User: Here is the target, a transcription factor zinc-finger domain-containing protein, or possibly one domain of it: MCPVCGYDLDFEPWSGKRASHDNCPSCGIEFGYHDVPAASGAKGSREEIYLKWREKWVSDGMKWSISEWSRPSNWDPMEQLKQIKRGLR

And here is the starting nanobody: QVQLVESGGGLVQPGGSLRLSCAASGFTLSNYFVNWYRQVPGQGLEWVTSILTDGFPYYADSVKGRFTVSRDNPKSTVSLQMNSLKPEDTGVYYCMAILSGNPNEKHWGQGTQVTVSS

Predicted starting complex, target first:
């Protein structure tokens, strides 16, 4: 599950210290890049980075980020968000 | 006819409060999430806050703790309570409603002016 937007990923974002280096197709975050401060320049903990990415995704209208034709026909970003903690712990 | 209309803007002193309203006509807001943006002179649109269909809010860091967004689905309105206003909050405030599950269906308001000045 994507920790940003709640999309049901077919890969684990992280396996211990190893990043997947894959994108969430829903919110567009790349695990091992955008969530790594040294790589992307992002600030804060991983949880804070995910919250900021979520806020940006929501502020942009919760659009499907990777290839519109790959978007599932039953995709609902509001139902997706119910599957995660939507704020900081 | 489908319309989204902001109201409640005005001139207030620093530290003051305003309550903006975003009202839908010709459609109901219950299946829409609503974003508030502001256009500050000399800058593009800035995201202020979002409210999801179930009322869960997000806030820009610049307004956290000062602004509260809420919704009243029976009245098809979203409200933005703005407290402890600062001169940098000055701008034209827009609401935008996006249909859940269909982000291509969206409606913009025409904007309401907020001026914070002594």
């Amino acid at each position: 599950m994507c920790p940003v937007c709640g999309y049901d990923l077919d890969f684990e974002p992280w396996s211990g210290k190893r990043a997947s280096h894959d994108n969430c197709p829903s919110c567009g975050i790349e695990f091992g890049y955008h969530d790594v401060p040294a790589a992307s320049g992002a600030k804060g903990s991983r949880e804070e980075i995910y919250l900021k990415w979520r806020e940006k995704w929501v502020s942009d209208g919760m659009k499907w980020s990777i290839s519109e034709w790959s978007r599932p026909s039953n995709w609902d970003p509001m139902e997706q968000l119910k599957q995660i903690k939507r704020g900081l712990r | 006819q489908v319309q989204l209309v902001e109201s409640g803007g005005g001139l207030v002193q620093p530290g003051g409060s305003l309550r903006l309203s975003c009202a839908a006509s010709g459609f109901t807001l219950s299946n829409y999430f609503v974003n508030w943006y502001r256009q500050v002179p000399g800058q593009g649109l800035e995201w202020v806050t979002s409210i999801l269909t179930d009322g869960f809010p997000y806030y820009a860091d610049s307004v956290k703790g000062r602004f509260t967004v809420s919704r009243d689905n029976p009245k098809s309105t979203v409200s933005l309570q703005m407290n402890s206003l600062k001169p940098e909050d000055t701008g034209v405030y827009y609401c935008m409603a996006i249909l859940s599950g269909n982000p291509n269906e969206k409606h913009w308001g025409q904007g309401t002016q907020v001026t914070v000045s002594s």

Where do they meet?

Model: The site spans helical target residues, including Arg54, Glu55, Val58, Ser59 and Met78, and loop residues such as Gly61, Met62 and Arg86. The nanobody meets it with its three binding loops, CDR1 to CDR3, and part of its framework. Numbering runs sequentially along each chain and follows no antibody scheme. Every structure and binding outcome here is a prediction, with nothing measured.

User: Each design is compared with the best design so far, initially the starting one. What happens with the binder swaps F33P in CDR1 and F56M in CDR2?

Model: The pair ranks far worse. Phe33 originally rests against target Gly61 and Met62, and Phe56 against target Arg86. With both aromatic rings gone, no reliable pose emerges, and either swap could be responsible.

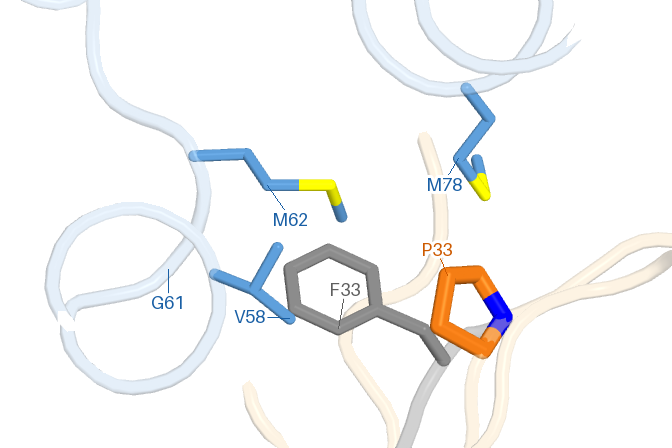
F33P near target Val58, Gly61, Met62 and Met78, with the old side chain gray, the new one orange and target residues blue. Throughout, dashed lines are the polar contacts of just the one model drawn; the text follows the consensus of the predictions, so the two can differ.

User: What about F56Y together with G101S in CDR3?

Model: The predicted effect is strongly negative. Beforehand, Phe56 leans on target Arg86, while Gly101 only grazes target Arg71, Trp75 and Pro77. The new pose is too uncertain to read. Serine might restrict a backbone that needs glycine's freedom, but this pair cannot show that.

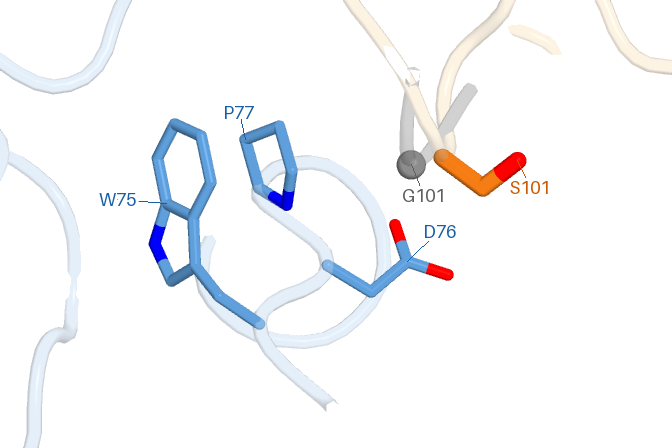
G101S overlaid on the earlier pose, near target Trp75, Asp76 and Pro77.

User: And L52F in CDR2 with S100I in CDR3?

Model: This design ranks far worse. Leu52 and Ser100 both sit against target Met78, and Ser100 also hydrogen-bonds to target Asp76. The swaps add bulk and remove a hydroxyl, but without a dependable pose, crowding is only a guess.

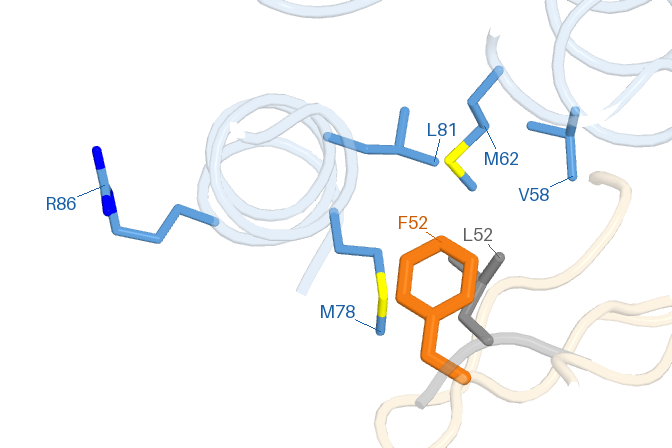
L52F amid target Val58, Met62, Met78, Leu81 and Arg86.

User: How does I98V in CDR3 do alone?

Model: It is predicted to bind more weakly. Ile98 lies against target Gly61, whose lack of a side chain allows a close approach. Valine is a carbon shorter and may not reach as well, though its placement is uncertain.

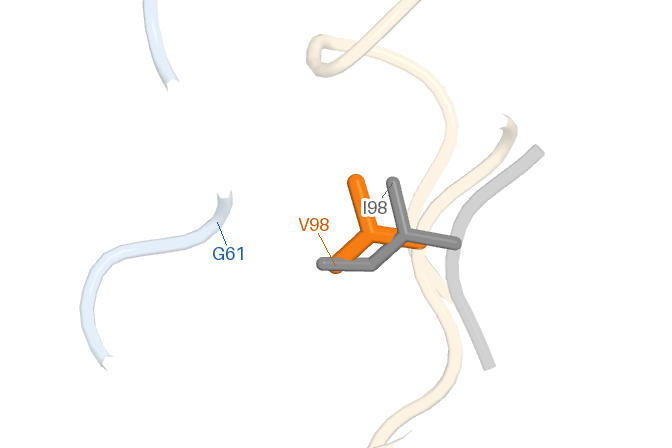
I98V beside target Gly61.

User: What does F56Y do by itself?

Model: The ranking is essentially unchanged. Tyr56 keeps the ring against target Arg86 and adds hydrogen bonds to the backbone of target Arg86 and Gly87, while binder Pro103 picks up target Trp75. These additions bring no clear benefit, so the starting design stays. Since this swap is tolerated, G101S is the likelier culprit in their earlier pairing.

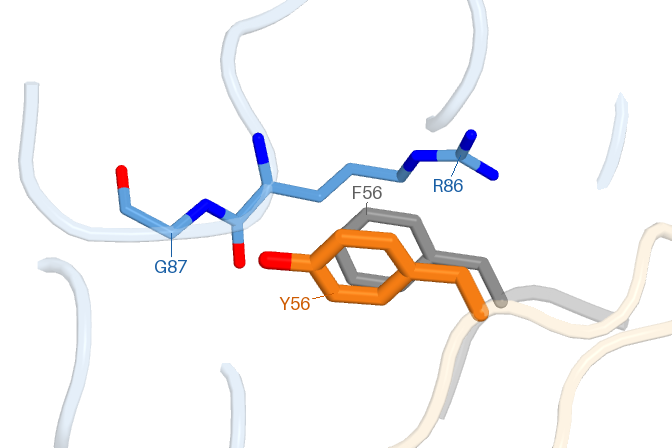
F56Y beside target Arg86 and Gly87.

User: What about S100P in CDR3?

Model: It ranks far better and becomes the best design so far. Ser100's hydrogen bond to target Asp76 disappears, and Pro100 only brushes target Gly61, Met62 and Met78. Elsewhere, binder Phe33 and Leu52 settle against target Val58, and binder Asn35 against target Ser59. Phe33 leaves target Gly61, and binder Asn35 and Tyr37 lose hydrogen bonds to the backbone of target Val58 and Ser59, respectively. Proline's own contacts hardly explain the gain, which may come from reseating the binder for better hydrophobic packing.

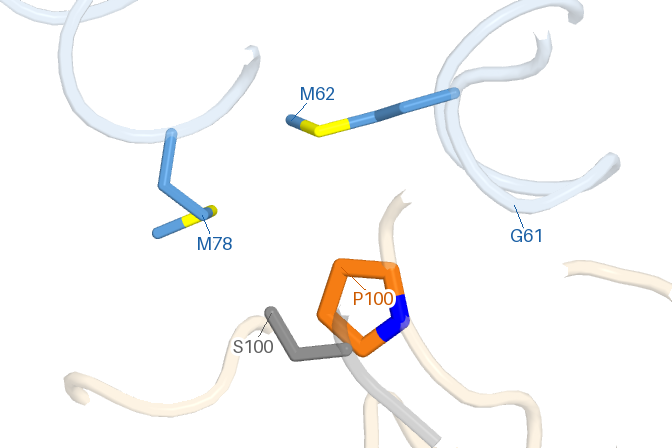
S100P near target Gly61, Met62 and Met78, with the old binder overlaid on the new pose.

User: With Pro100 carried forward, how does I98V fare?

Model: The predicted effect is negative. Ile98 here contacts target Asp60 and Gly61, whereas valine reaches only Gly61. Binder Pro103 also loses its contact with that glycine, suggesting that the shorter side chain loosens the loop's fit.

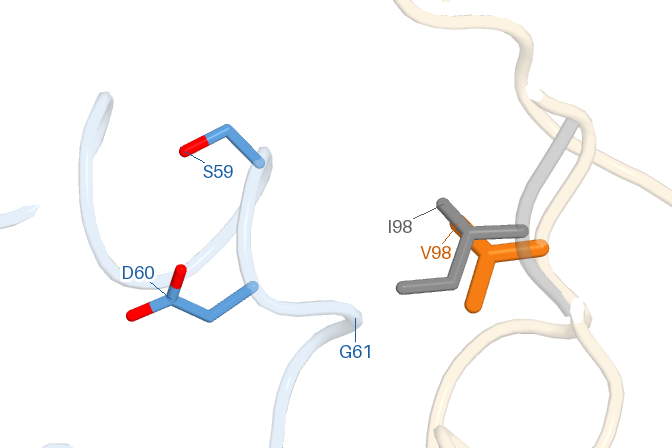
I98V near target Ser59, Asp60 and Gly61.

User: And I98L, which keeps the size?

Model: That ranks worse. Leucine branches farther from the backbone and only skims target Ser59 and Gly61. Binder Pro100 gains packing with target Met78, but binder Asn35, Leu52 and Pro103 lose theirs with target Ser59, Val58 and Gly61, respectively. Isoleucine's shape appears to matter as well as its size.

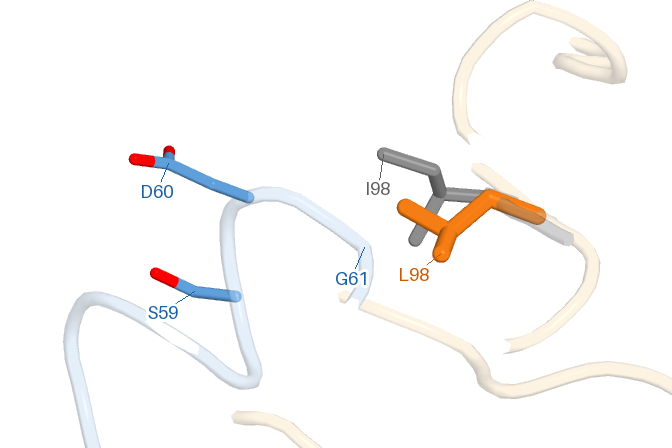
I98L near target Ser59, Asp60 and Gly61.

User: Moving to CDR2, what does Y58W do?

Model: It is predicted to bind much more weakly. Binder Tyr58 lies across target Leu51, Arg54, Glu55, Val58 and Arg86, and hydrogen-bonds to the Arg86 backbone. Tryptophan keeps only Arg54, Glu55 and Val58. Binder Asp54 and Phe56 shift from target Arg86 to Lys85, and binder Leu52 loses target Val58. The larger ring seems unable to hold the arrangement around Arg86.

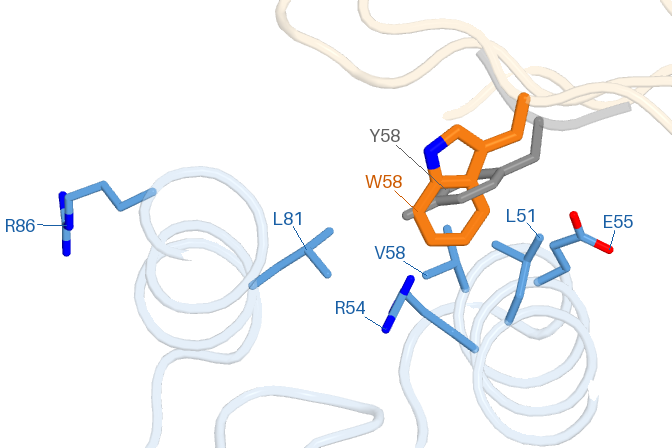
Y58W among target Leu51, Arg54, Glu55, Val58 and Arg86.

User: How about Y58F?

Model: The design ranks worse. Phenylalanine contacts target Arg54, Val58 and Leu88, but loses Leu51, Glu55 and Arg86, including the hydrogen bond. Binder Asp54 and Phe56 again trade target Arg86 for Lys85. Only a hydroxyl is removed, so that group probably helps hold Arg86 where its neighbors can use it.

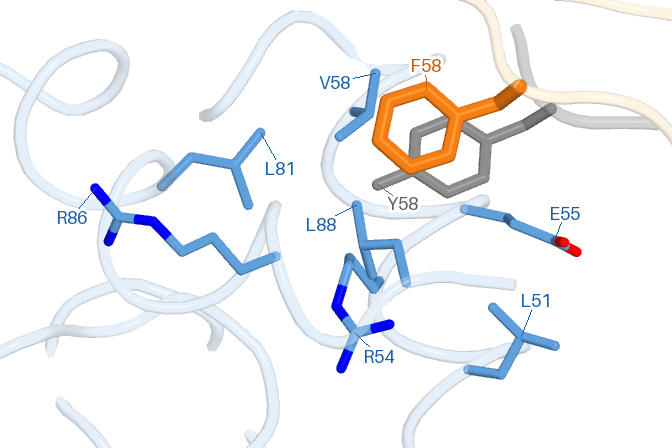
Y58F among target Arg54, Glu55, Val58, Arg86 and Leu88.

User: What happens with P100Y?

Model: There is little predicted difference, and Pro100 stays. Where proline makes glancing contact, tyrosine presses against target Met62, Pro77 and Met78. Binder Asn102 gains target Lys63 and Trp64, while binder Pro103 loses target Gly61 and Lys63. These changes may offset each other. Proline's rigidity is evidently not the only way to suit this position.

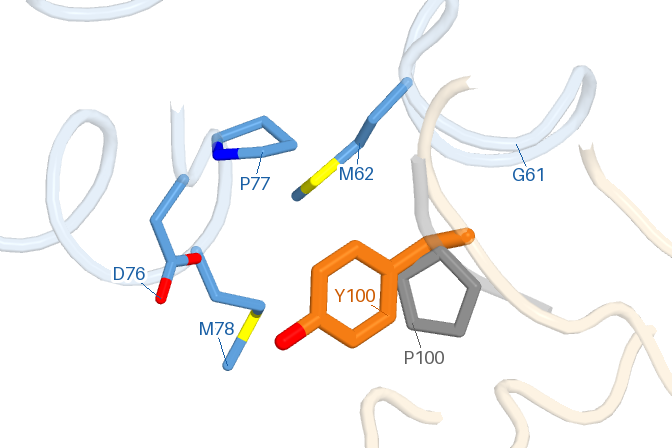
P100Y near target Gly61, Met62, Pro77 and Met78.

User: And L52F on its own?

Model: The predicted effect is large and negative. Binder Leu52 nestles against target Val58 and Met78, and phenylalanine yields no trustworthy pose. This hydrophobic spot may be too tight for a rigid ring. The swap could also account for the earlier result with S100I, leaving isoleucine's own effect unknown.

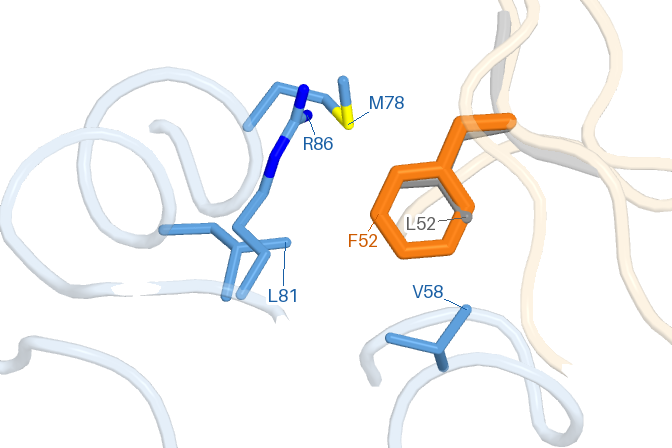
L52F overlaid on the earlier pose, near target Val58, Met78, Leu81 and Arg86.

User: What does Y58L give?

Model: It ranks far worse. Leucine replaces tyrosine's broad footprint and hydrogen bond with contacts to just target Val58 and Leu88. Binder Asp54 loses its salt bridge to target Arg86, and binder Phe56 moves to target Leu88 and Arg89. Every replacement for Tyr58 disrupts the Arg86 contacts, which suggests that both its ring and its hydroxyl count.

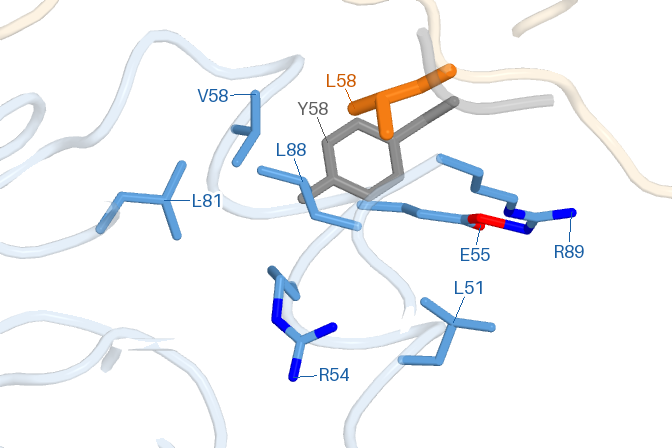
Y58L among target Arg54, Glu55, Val58, Leu88 and Arg89.

User: What about G101E with P103A, both in CDR3?

Model: Predicted binding is much weaker. In the best design so far, Gly101 forms a backbone-to-backbone hydrogen bond with target Gly61, and Pro103 rests on target Gly61 and Lys63. The variant cannot be placed with confidence. Glycine and proline both shape loops, so either loss could disturb this one.

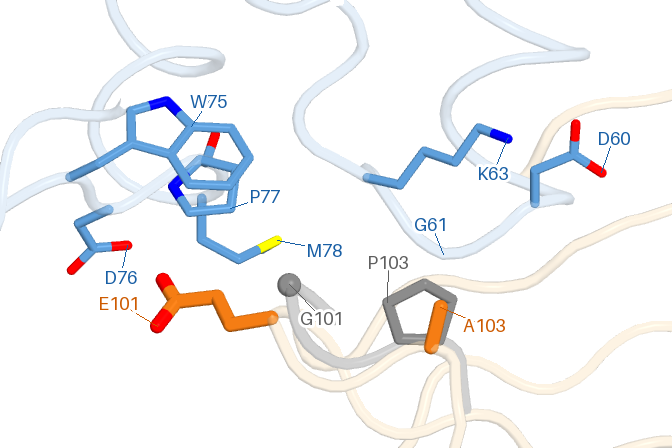
G101E and P103A overlaid on the earlier pose, near target Gly61, Lys63, Trp75 and Pro77.

User: And F56Y combined with K106R in CDR3?

Model: This ranks better, and both swaps are carried forward. Tyr56 retains the packing on target Arg86 and adds a hydrogen bond to the backbone of target Gly87. Lys106 has no consistent target contact, whereas Arg106 just reaches target Asp60, an opposite charge. F56Y alone made no clear difference, but that was before Pro100, so neither swap can take sole credit.

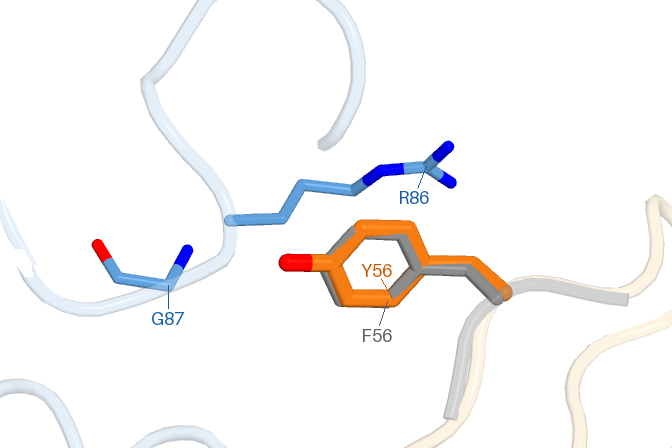
F56Y next to target Arg86 and Gly87.

User: How do D54Y in CDR2 and P100S do together?

Model: They rank far worse and leave no credible pose. Binder Asp54 loses the negative charge behind its salt bridge with target Arg86, and Pro100, lightly touching target Gly61, Met62 and Met78, reverts to serine. That reversal undoes an earlier large gain, so the cost of losing the salt bridge cannot be separated out.

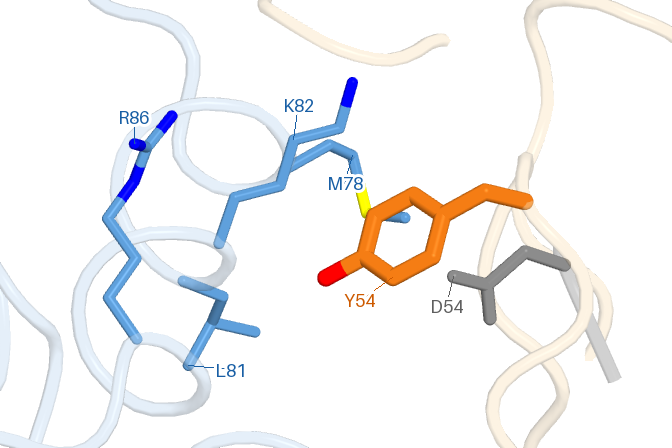
D54Y near target Met78, Leu81, Lys82 and Arg86.

User: What is the effect of F33L in CDR1?

Model: It is predicted to bind more tightly, making it the best design so far. Phe33 contacts target Val58, Met62 and Met78, and leucine keeps Val58 and Met62. Binder Leu52 gains target Arg86 and binder Pro100 closes on target Met62, although binder Ile98 loses target Asp60. A smaller hydrophobic side chain may let its neighbors fit more snugly.

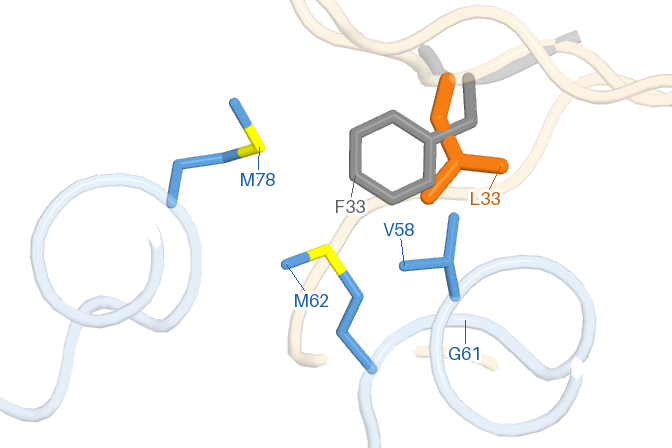
F33L near target Val58, Gly61, Met62 and Met78.

User: And Y56S?

Model: It ranks worse, so Tyr56 stays. Tyrosine covers target Arg86 and hydrogen-bonds to the backbone of target Gly87, while serine makes no lasting contact. Binder Leu52 also loses its packing with Arg86, binder Asp54 its salt bridge, and binder Tyr58 its hydrogen bond. A ring at position 56 probably steadies that arginine for the surrounding residues.

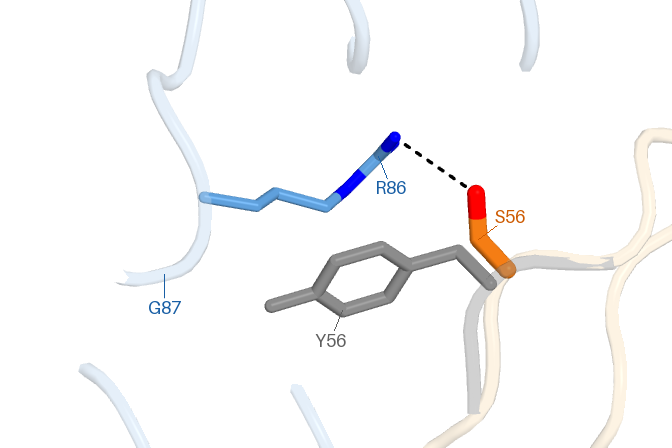
Y56S beside target Arg86 and Gly87.

User: Which design comes out best overall?

Model: The one carrying F33L, F56Y, S100P and K106R. It ranks far better than the start and has a confidently predicted interface.

Its sequence is: QVQLVESGGGLVQPGGSLRLSCAASGFTLSNYLVNWYRQVPGQGLEWVTSILTDGYPYYADSVKGRFTVSRDNPKSTVSLQMNSLKPEDTGVYYCMAILPGNPNERHWGQGTQVTVSS

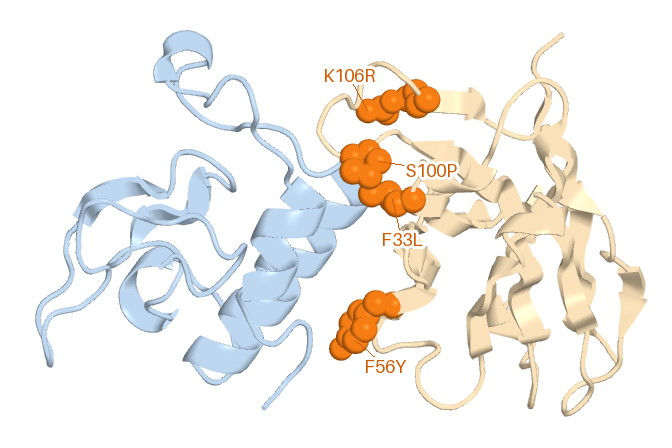
The final complex, with the target pale blue, the binder pale orange and the changed side chains as orange spheres.

User: So what does this target want from a binder?

Model: The predictions favor a cluster built around target Arg86. That means binder Tyr58 for its ring and hydroxyl, an aromatic residue at 56, and probably the negative charge of Asp54. Against the hydrophobic patch of target Val58, Met62 and Met78, they favor leucine at binder positions 33 and 52.

In CDR3, they favor isoleucine at 98 against target Gly61, and proline or tyrosine over serine at 100. Gly101 and Pro103 seem worth keeping, though neither is swapped alone, and Arg106 is supported only alongside Tyr56. Binder Asn35 and Trp47 contact target Ser59, and binder Asp61 pairs with target Lys52, but their importance is untested.

The swaps to avoid, by these predictions, are phenylalanine at 52, serine at 56, tryptophan, phenylalanine or leucine at 58, and valine or leucine at 98. Extra contacts alone do not ensure a better ranking, so judge each swap also by what it does to its neighbors.